Scientist: The target is a retroviral-like aspartic protease family protein from the Klebsiella/Raoultella group.

Target sequence: MSQTITIHFIKNDKTLTNKPEPGTRPVIKVTINPSSGDDHCISINEKKKSVFALVDTGADDFYVDEELVNELGLPLKTGVKSTRLISGVTETESTQHNAIMKIDDINKSFGVSLTKIKTSSFGFHYQVILGMSLIRLGKLTMDSVNNIYTLILPDEI

Starting minibinder sequence: LFITFPLNPDFDHSVLEADGIEARARGGRLYVSDNLELERTYSVRVRARRGDEVIDYTIRIRRDRNN

Predicted structure:
Amino acid sequence: MSQTITIHFIKNDKTLTNKPEPGTRPVIKVTINPSSGDDHCISINEKKKSVFALVDTGADDFYVDEELVNELGLPLKTGVKSTRLISGVTETESTQHNAIMKIDDINKSFGVSLTKIKTSSFGFHYQVILGMSLIRLGKLTMDSVNNIYTLILPDEI
Amino acid sequence: LFITFPLNPDFDHSVLEADGIEARARGGRLYVSDNLELERTYSVRVRARRGDEVIDYTIRIRRDRNN
């Protein structure tokens, strides 16, 4: 059994369209909670925010906007300093932060580590990036012939 | 409804016992019910196996009140 997530395309004016247009970005809506969890002790904070997440096959993993990290106080993942390449070719030093991420279209919540980046300060209207670590678990469809833009995830991921 | 957490991908995991919650391990992830009471600590006992190596340990899970 699987669950289907509809991908929308966000315009520069923050409105959504159901098909890709020049300058739009493929997004889904997610909800982020702070979570700390070291040494087999997981704590989930009730503070949360719903934001758009970029669906990005050119990204390896999960990334989160610095402003969202600061707003929610996302806990630093201890003992790890990571350099992440958003496109796989550029290296920068950054930190990782623990969170619970819920995909709003389906009732799935994930404990995730998110690498801090800058998105909103550059004018982007998404604050999370969902890379191949999620996308490879399901079926991504970007079919402009049939107008189908979905991510399908199995129930057991 | 479940919340999932990554487990160490080098091991195969199973849940031995879960106190007060529904929990299972599959595909390198721990699944726990998301209807956790605020300020209550739950315990999930887990077995991790890699070849001949077997490690049993406890994962404690807590939902904290914000602010």

All structures and binding outcomes here come from computer models of the complex and are not measurements. What happens with the binder substitutions T4->N, R29->I and R62->F?

Colleague: Together they are predicted to diminish binding. They sit in binder strands 1, 4 and 6, but neither version docks reliably, so contacts offer no explanation. The starting design remains the parent sequence.

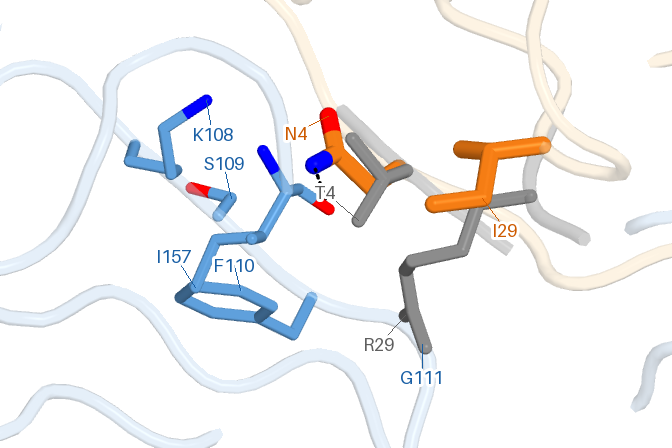
T4->N and R29->I are shown with target K108 to G111 and I157, with old side chains gray, new ones orange and target residues blue. Throughout, dashed lines are the polar contacts of just the one model drawn; the discussion ignores those that don't recur across predictions.

Scientist: What about R26->N, R29->E and R60->W?

Colleague: This variant is expected to hurt and is dropped. It removes positive charge from strands 3, 4 and 6, and its placement on the target stays uncertain.

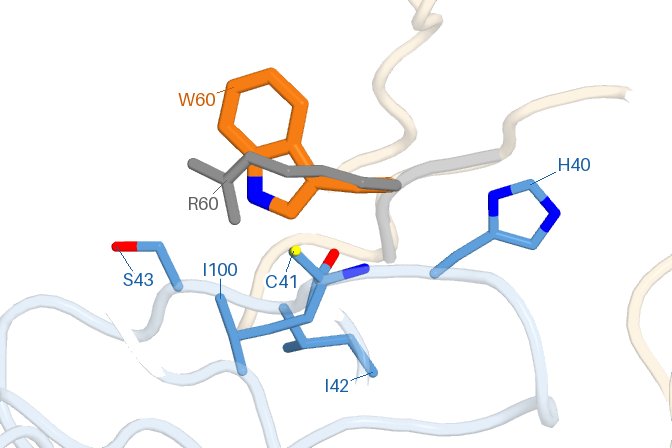
R60->W is shown with target H40 to S43 and I100, the old binder overlaid on the new pose.

Scientist: And R29->I with T58->I and R60->S?

Colleague: Diminished binding is predicted, so the parent stays. Strands 4 and 6 trade polar side chains for two isoleucines and a small serine, with no trustworthy interface to interpret.

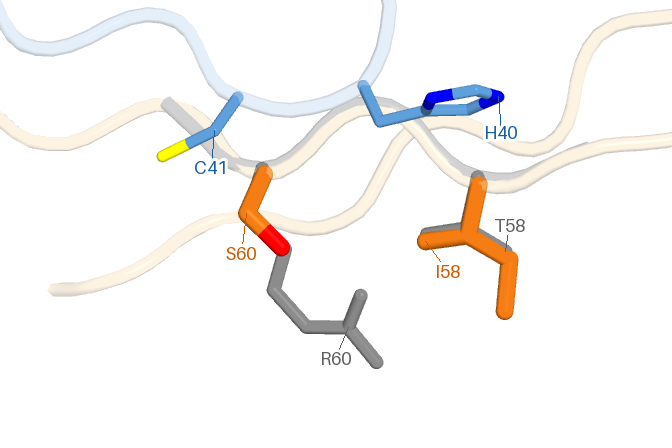
R60->S and T58->I appear with target H40 and C41, the old binder overlaid on the new pose.

Scientist: How do T4->L, F5->L and I59->T fare?

Colleague: They are expected to hurt and are discarded. Strand 1 loses an aromatic ring and strand 6 a hydrophobic side chain, but the docking is too doubtful to assign a cause.

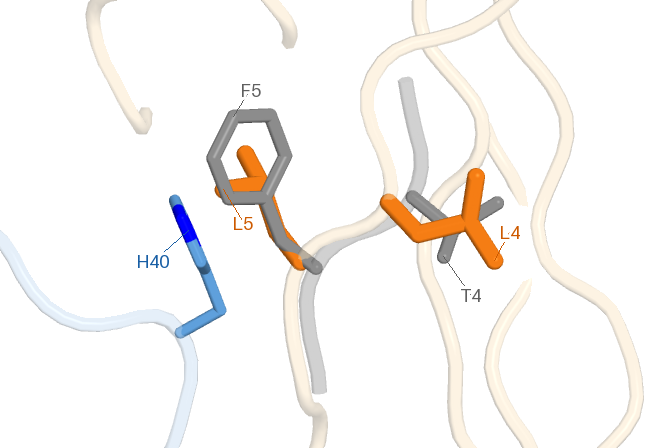
F5->L and T4->L appear with target H40, the old binder overlaid on the new pose.

Scientist: What does R24->Y do alone?

Colleague: Predicted binding is about unchanged. Swapping a charge for a ring in strand 3 leaves the pose unresolved, and the parent stands.

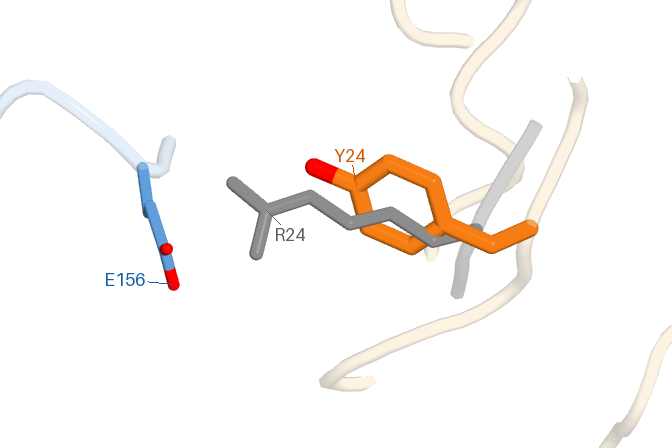
R24->Y is shown with target E156.

Scientist: How about L1->R, L38->M and I59->L?

Colleague: That set is predicted to diminish binding and is not kept. It alters the N-terminus, a loop and strand 6, again without a dependable complex to explain the result.

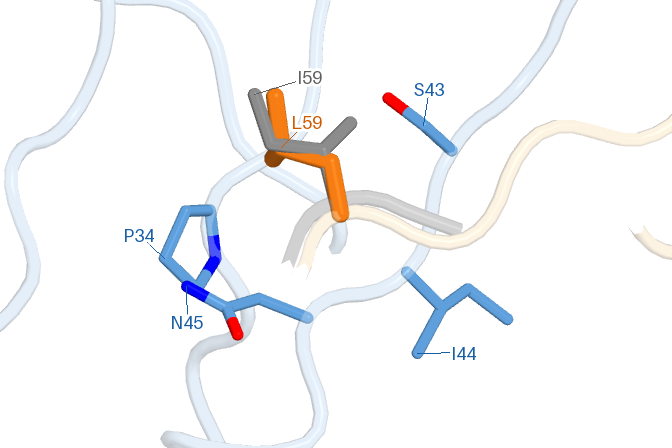
I59->L is shown with target P34 and S43 to N45, the old binder overlaid on the new pose.

Scientist: What comes of R63->L?

Colleague: It is predicted to boost binding greatly and becomes the parent sequence. The binder now takes a defined position, with L63 in strand 6 resting against target I44 and E46. Leucine probably suits the nonpolar I44 better than a long, charged arginine, letting this strand settle alongside the target's.

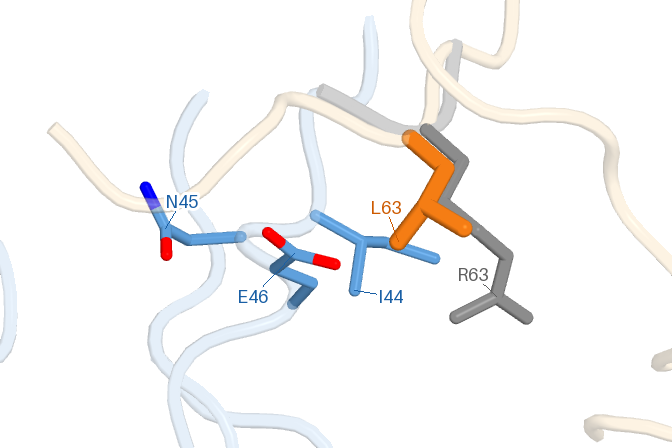
R63->L is shown with target I44, N45 and E46.

Scientist: From that parent, what about L1->A, L36->Y and D64->E?

Colleague: The combination is expected to hurt, so it is dropped. Alanine at the N-terminus gives up most of the contact with target N107, while loop residue Y36 reaches target I44 more fully. In strand 6, E64 keeps the hydrogen bond to target S43 and leans against it. No single cause stands out.

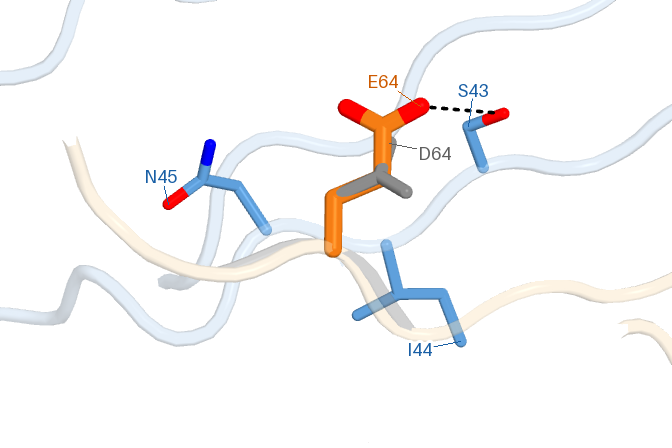
D64->E is shown with target S43, I44 and N45.

Scientist: And R26->H?

Colleague: Little change in binding is predicted, and the parent keeps R26. This strand 3 arginine forms a salt bridge with target E156, which histidine only grazes. That charge pair therefore seems dispensable here.

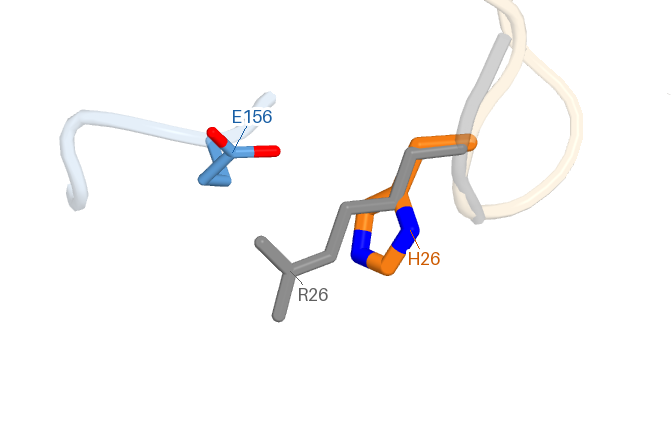
R26->H is shown with target E156.

Scientist: What do R29->F, Y57->R and D64->N do?

Colleague: They are expected to help, and all carry forward. In strand 6, R57 trades tyrosine's contact with target H40 for a salt bridge and backbone hydrogen bond to target D39. N64 sheds a negative charge while still bonding to target S43, I44 and E46. F29 loses contact with target I157, which binder Y31 picks up. The new charge pairing may contribute, but it is not isolated.

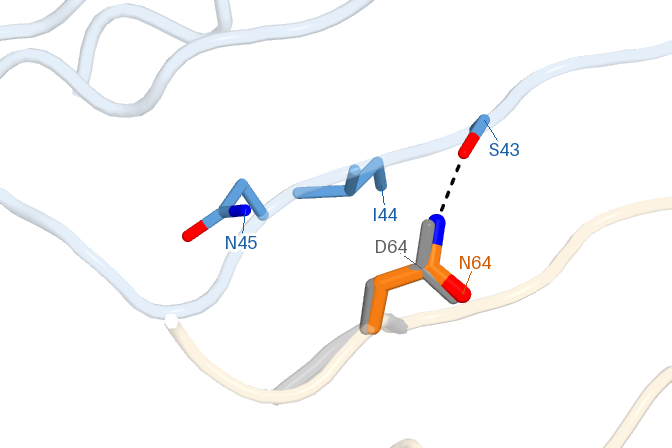
D64->N is shown with target S43, I44 and N45.

Scientist: How do I3->F, F5->Y and N66->Q turn out?

Colleague: Binding is predicted to diminish, leaving the parent in place. In strand 1, F3 adds contact with target I44, and Y5 still meets target I42, I100 and G111. Q66 preserves the tail's contacts, but binder T4 slips from target F110. Extra bulk or a hydroxyl may fit this hydrophobic patch poorly.

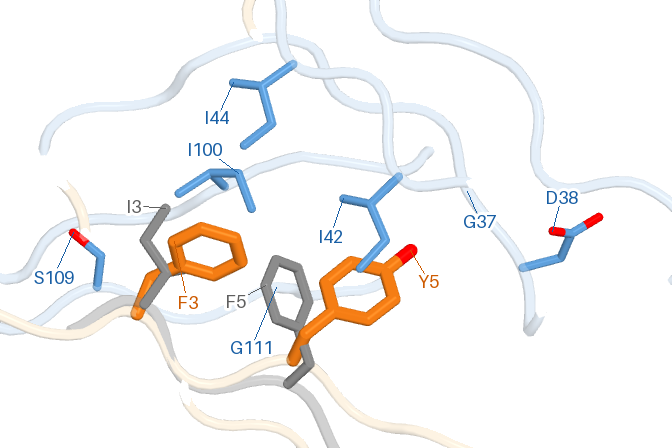
F5->Y and I3->F are shown with target residues including I42, I44, I100, S109 and G111.

Scientist: What about L1->G, T4->I and N66->A?

Colleague: This variant is predicted to boost binding and becomes the parent. I4 retains strand 1's backbone bonds to target S109 and G111 and now lies against K108 as well as F110. Isoleucine is branched like threonine but nonpolar, which plausibly suits that surface. G1 lets go of target N107, while A66 keeps the tail's contacts. Elsewhere, binder R24 pairs with target E156 and F29 reaches target I157, so credit is uncertain.

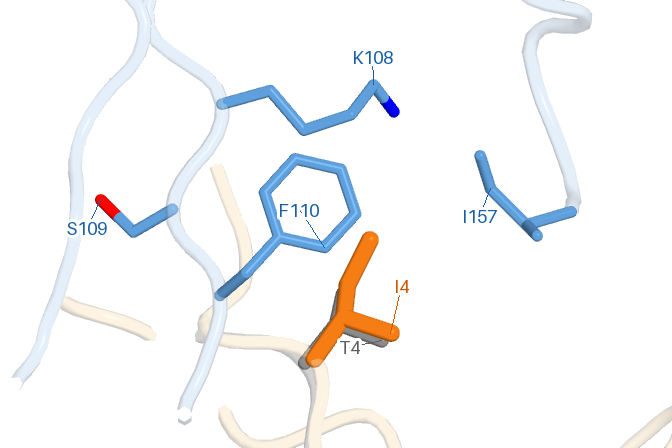
T4->I is shown with target K108, S109, F110 and I157.

Scientist: And F29->L, L36->W and A66->G?

Colleague: They are expected to hurt badly and are discarded. L29 still meets target I157, and W36 increases contact with target I44. In the tail, G66 keeps its backbone bond to target E46 but no longer nestles against E46 and K47. Glycine's missing side chain and flexibility may cost something, as may tryptophan's bulk.

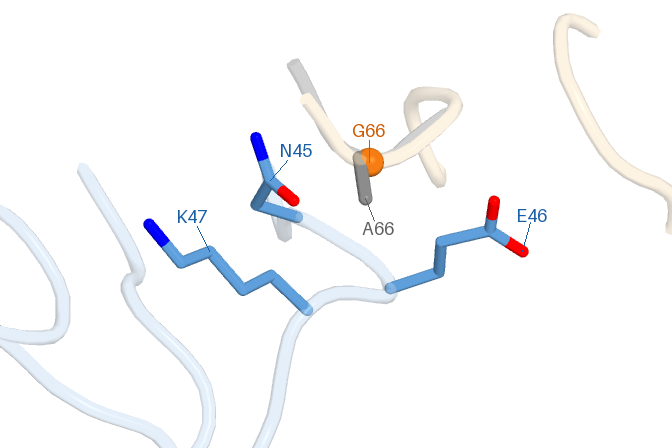
A66->G is shown with target N45, E46 and K47.

Scientist: What follows from Y31->F, L36->I and N64->K?

Colleague: The prediction is diminished binding, so the parent holds. Without its hydroxyl, F31 in strand 4 touches target E156 and I157 but cannot bond to the I157 backbone. K64 loses the hydrogen bond to target S43, and binder R24 loses its salt bridge. I36 changes little. The lost polar contacts are a plausible cause.

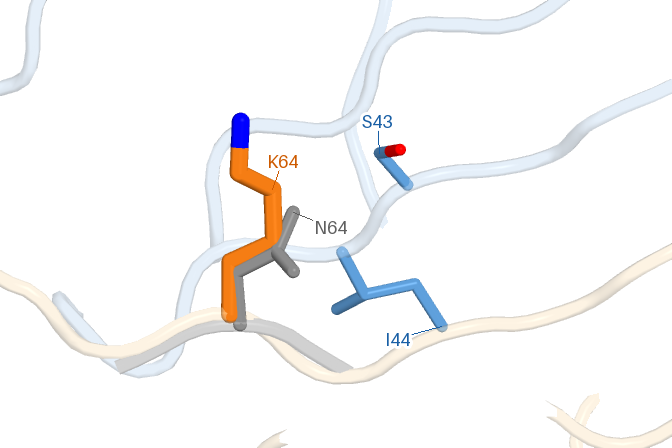
N64->K is shown with target S43 and I44.

Scientist: How about L38->K, I59->S and R62->Y?

Colleague: A large drop in binding is predicted, and none is kept. Loop residue K38 gains a salt bridge to target E46, and Y62 preserves the strand pairing. S59, however, abandons target I42 for a hydrogen bond to target D39, while binder R24 and R26 lose their salt bridges to target E156. The new polar contacts apparently cannot offset these losses.

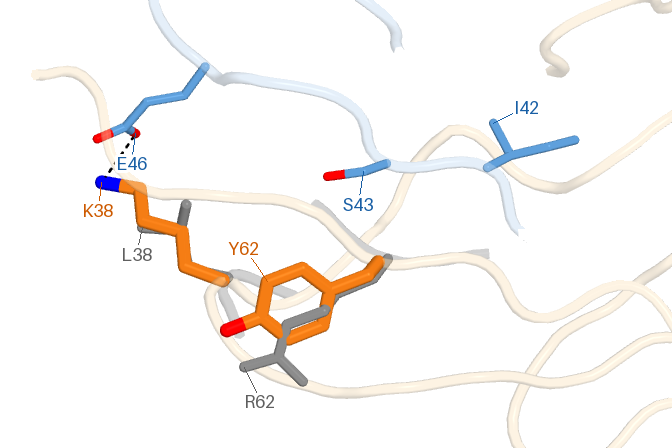
R62->Y and L38->K are shown with target I42, S43 and E46.

Scientist: What do E17->K, R24->Y and G27->N give?

Colleague: They are expected to help, making a new parent sequence. Y24 replaces the salt bridge to target E156 with a hydrogen bond and close contact. K17 in strand 2 makes no lasting target contact, and loop residue N27, like the glycine, only brushes target I157. R24->Y alone was neutral before the binder docked reliably, so its effect may depend on context, or the other substitutions may contribute.

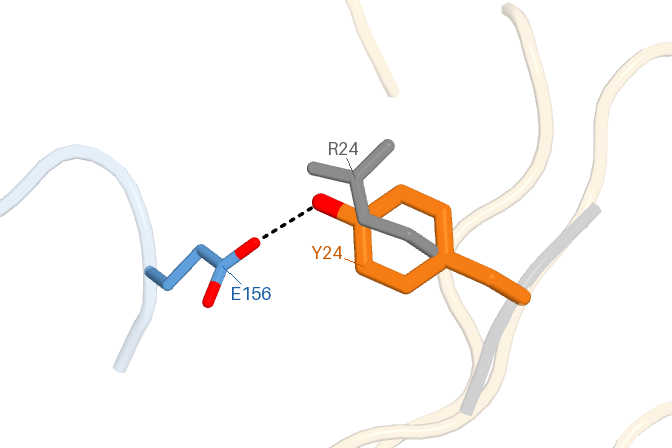
R24->Y is shown with target E156.

Scientist: And G1->L, I59->R and R65->L?

Colleague: This set is predicted to diminish binding sharply and is dropped. L1 restores contact with target N107, but binder F2 loses its backbone bond to target S109. R59 only skims target D39, H40 and I42, where isoleucine sat firmly against I42. L65 stays peripheral. As with serine, a polar residue at 59 may leave I42 poorly covered.

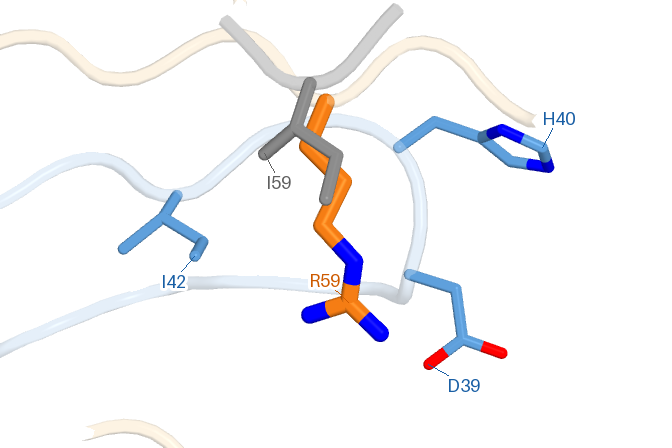
I59->R is shown with target D39, H40 and I42.

Scientist: What about I4->V, F29->Y and A66->L?

Colleague: They are expected to hurt, so the parent stays. The shorter V4 still touches target F110 but misses K108, while Y29 and L66 keep their predecessors' contacts. That hints that isoleucine's extra reach matters, without proving it.

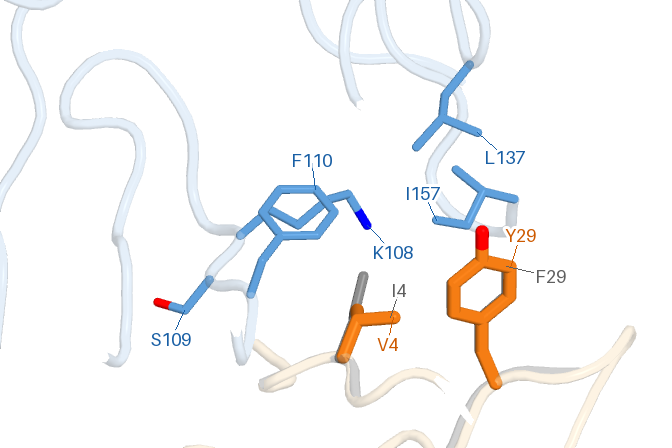
I4->V and F29->Y are shown with target K108 to F110, L137 and I157.

Scientist: How does the binder's R45->V fare?

Colleague: Predicted binding stays about level, and it is not adopted. This strand 5 position has no persistent target contact with either side chain.

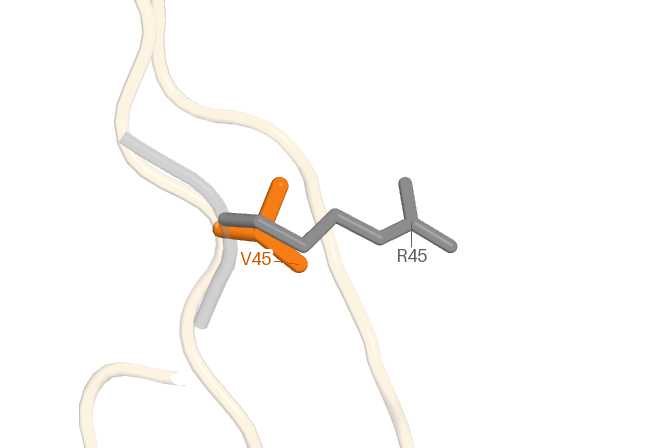
R45->V is shown, with no target residue near enough to draw.

Scientist: Which design is best overall?

Colleague: The parent sequence carrying L1->G, T4->I, E17->K, R24->Y, G27->N, R29->F, Y57->R, R63->L, D64->N and N66->A. It has a confidently modelled interface and is predicted to bind far better than the start.

Its sequence is: GFIIFPLNPDFDHSVLKADGIEAYARNGFLYVSDNLELERTYSVRVRARRGDEVIDRTIRIRLNRAN

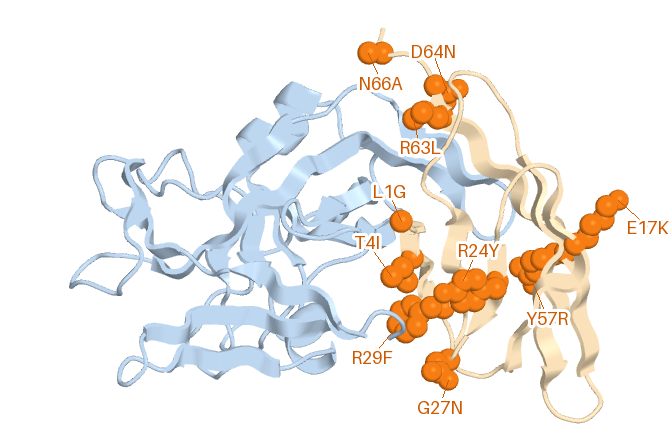
The final complex shows the target in pale blue, the binder in pale orange and side chains changed from the start as orange spheres.

Scientist: What does this target want from a binder?

Colleague: The predictions favor backbone pairing along two target strands: binder strand 1 with S109 and G111, and binder strand 6 and its tail with H40 through E46. Hydrophobic side chains line these pairings. Binder I3 and F5 meet target I100, I4 meets target K108 and F110, I59 and I61 cover target I42, and L63 covers target I44. Leucine at 63 is the only gain traced to one substitution.

Around the edges, the favored design has R57 for target D39, a hydrogen-bonding N64 for target S43, a small A66 against target E46 and K47, and aromatic Y24, F29 and Y31 for target E156 and I157.

The predictions argue against arginine at binder position 63 and, less certainly because the substitutions come in groups, polar residues at 59, larger side chains at 3 and 5, aromatics at 36, lysine at 64 and glycine at 66. Adding a salt bridge at the expense of hydrophobic contact is not expected to help.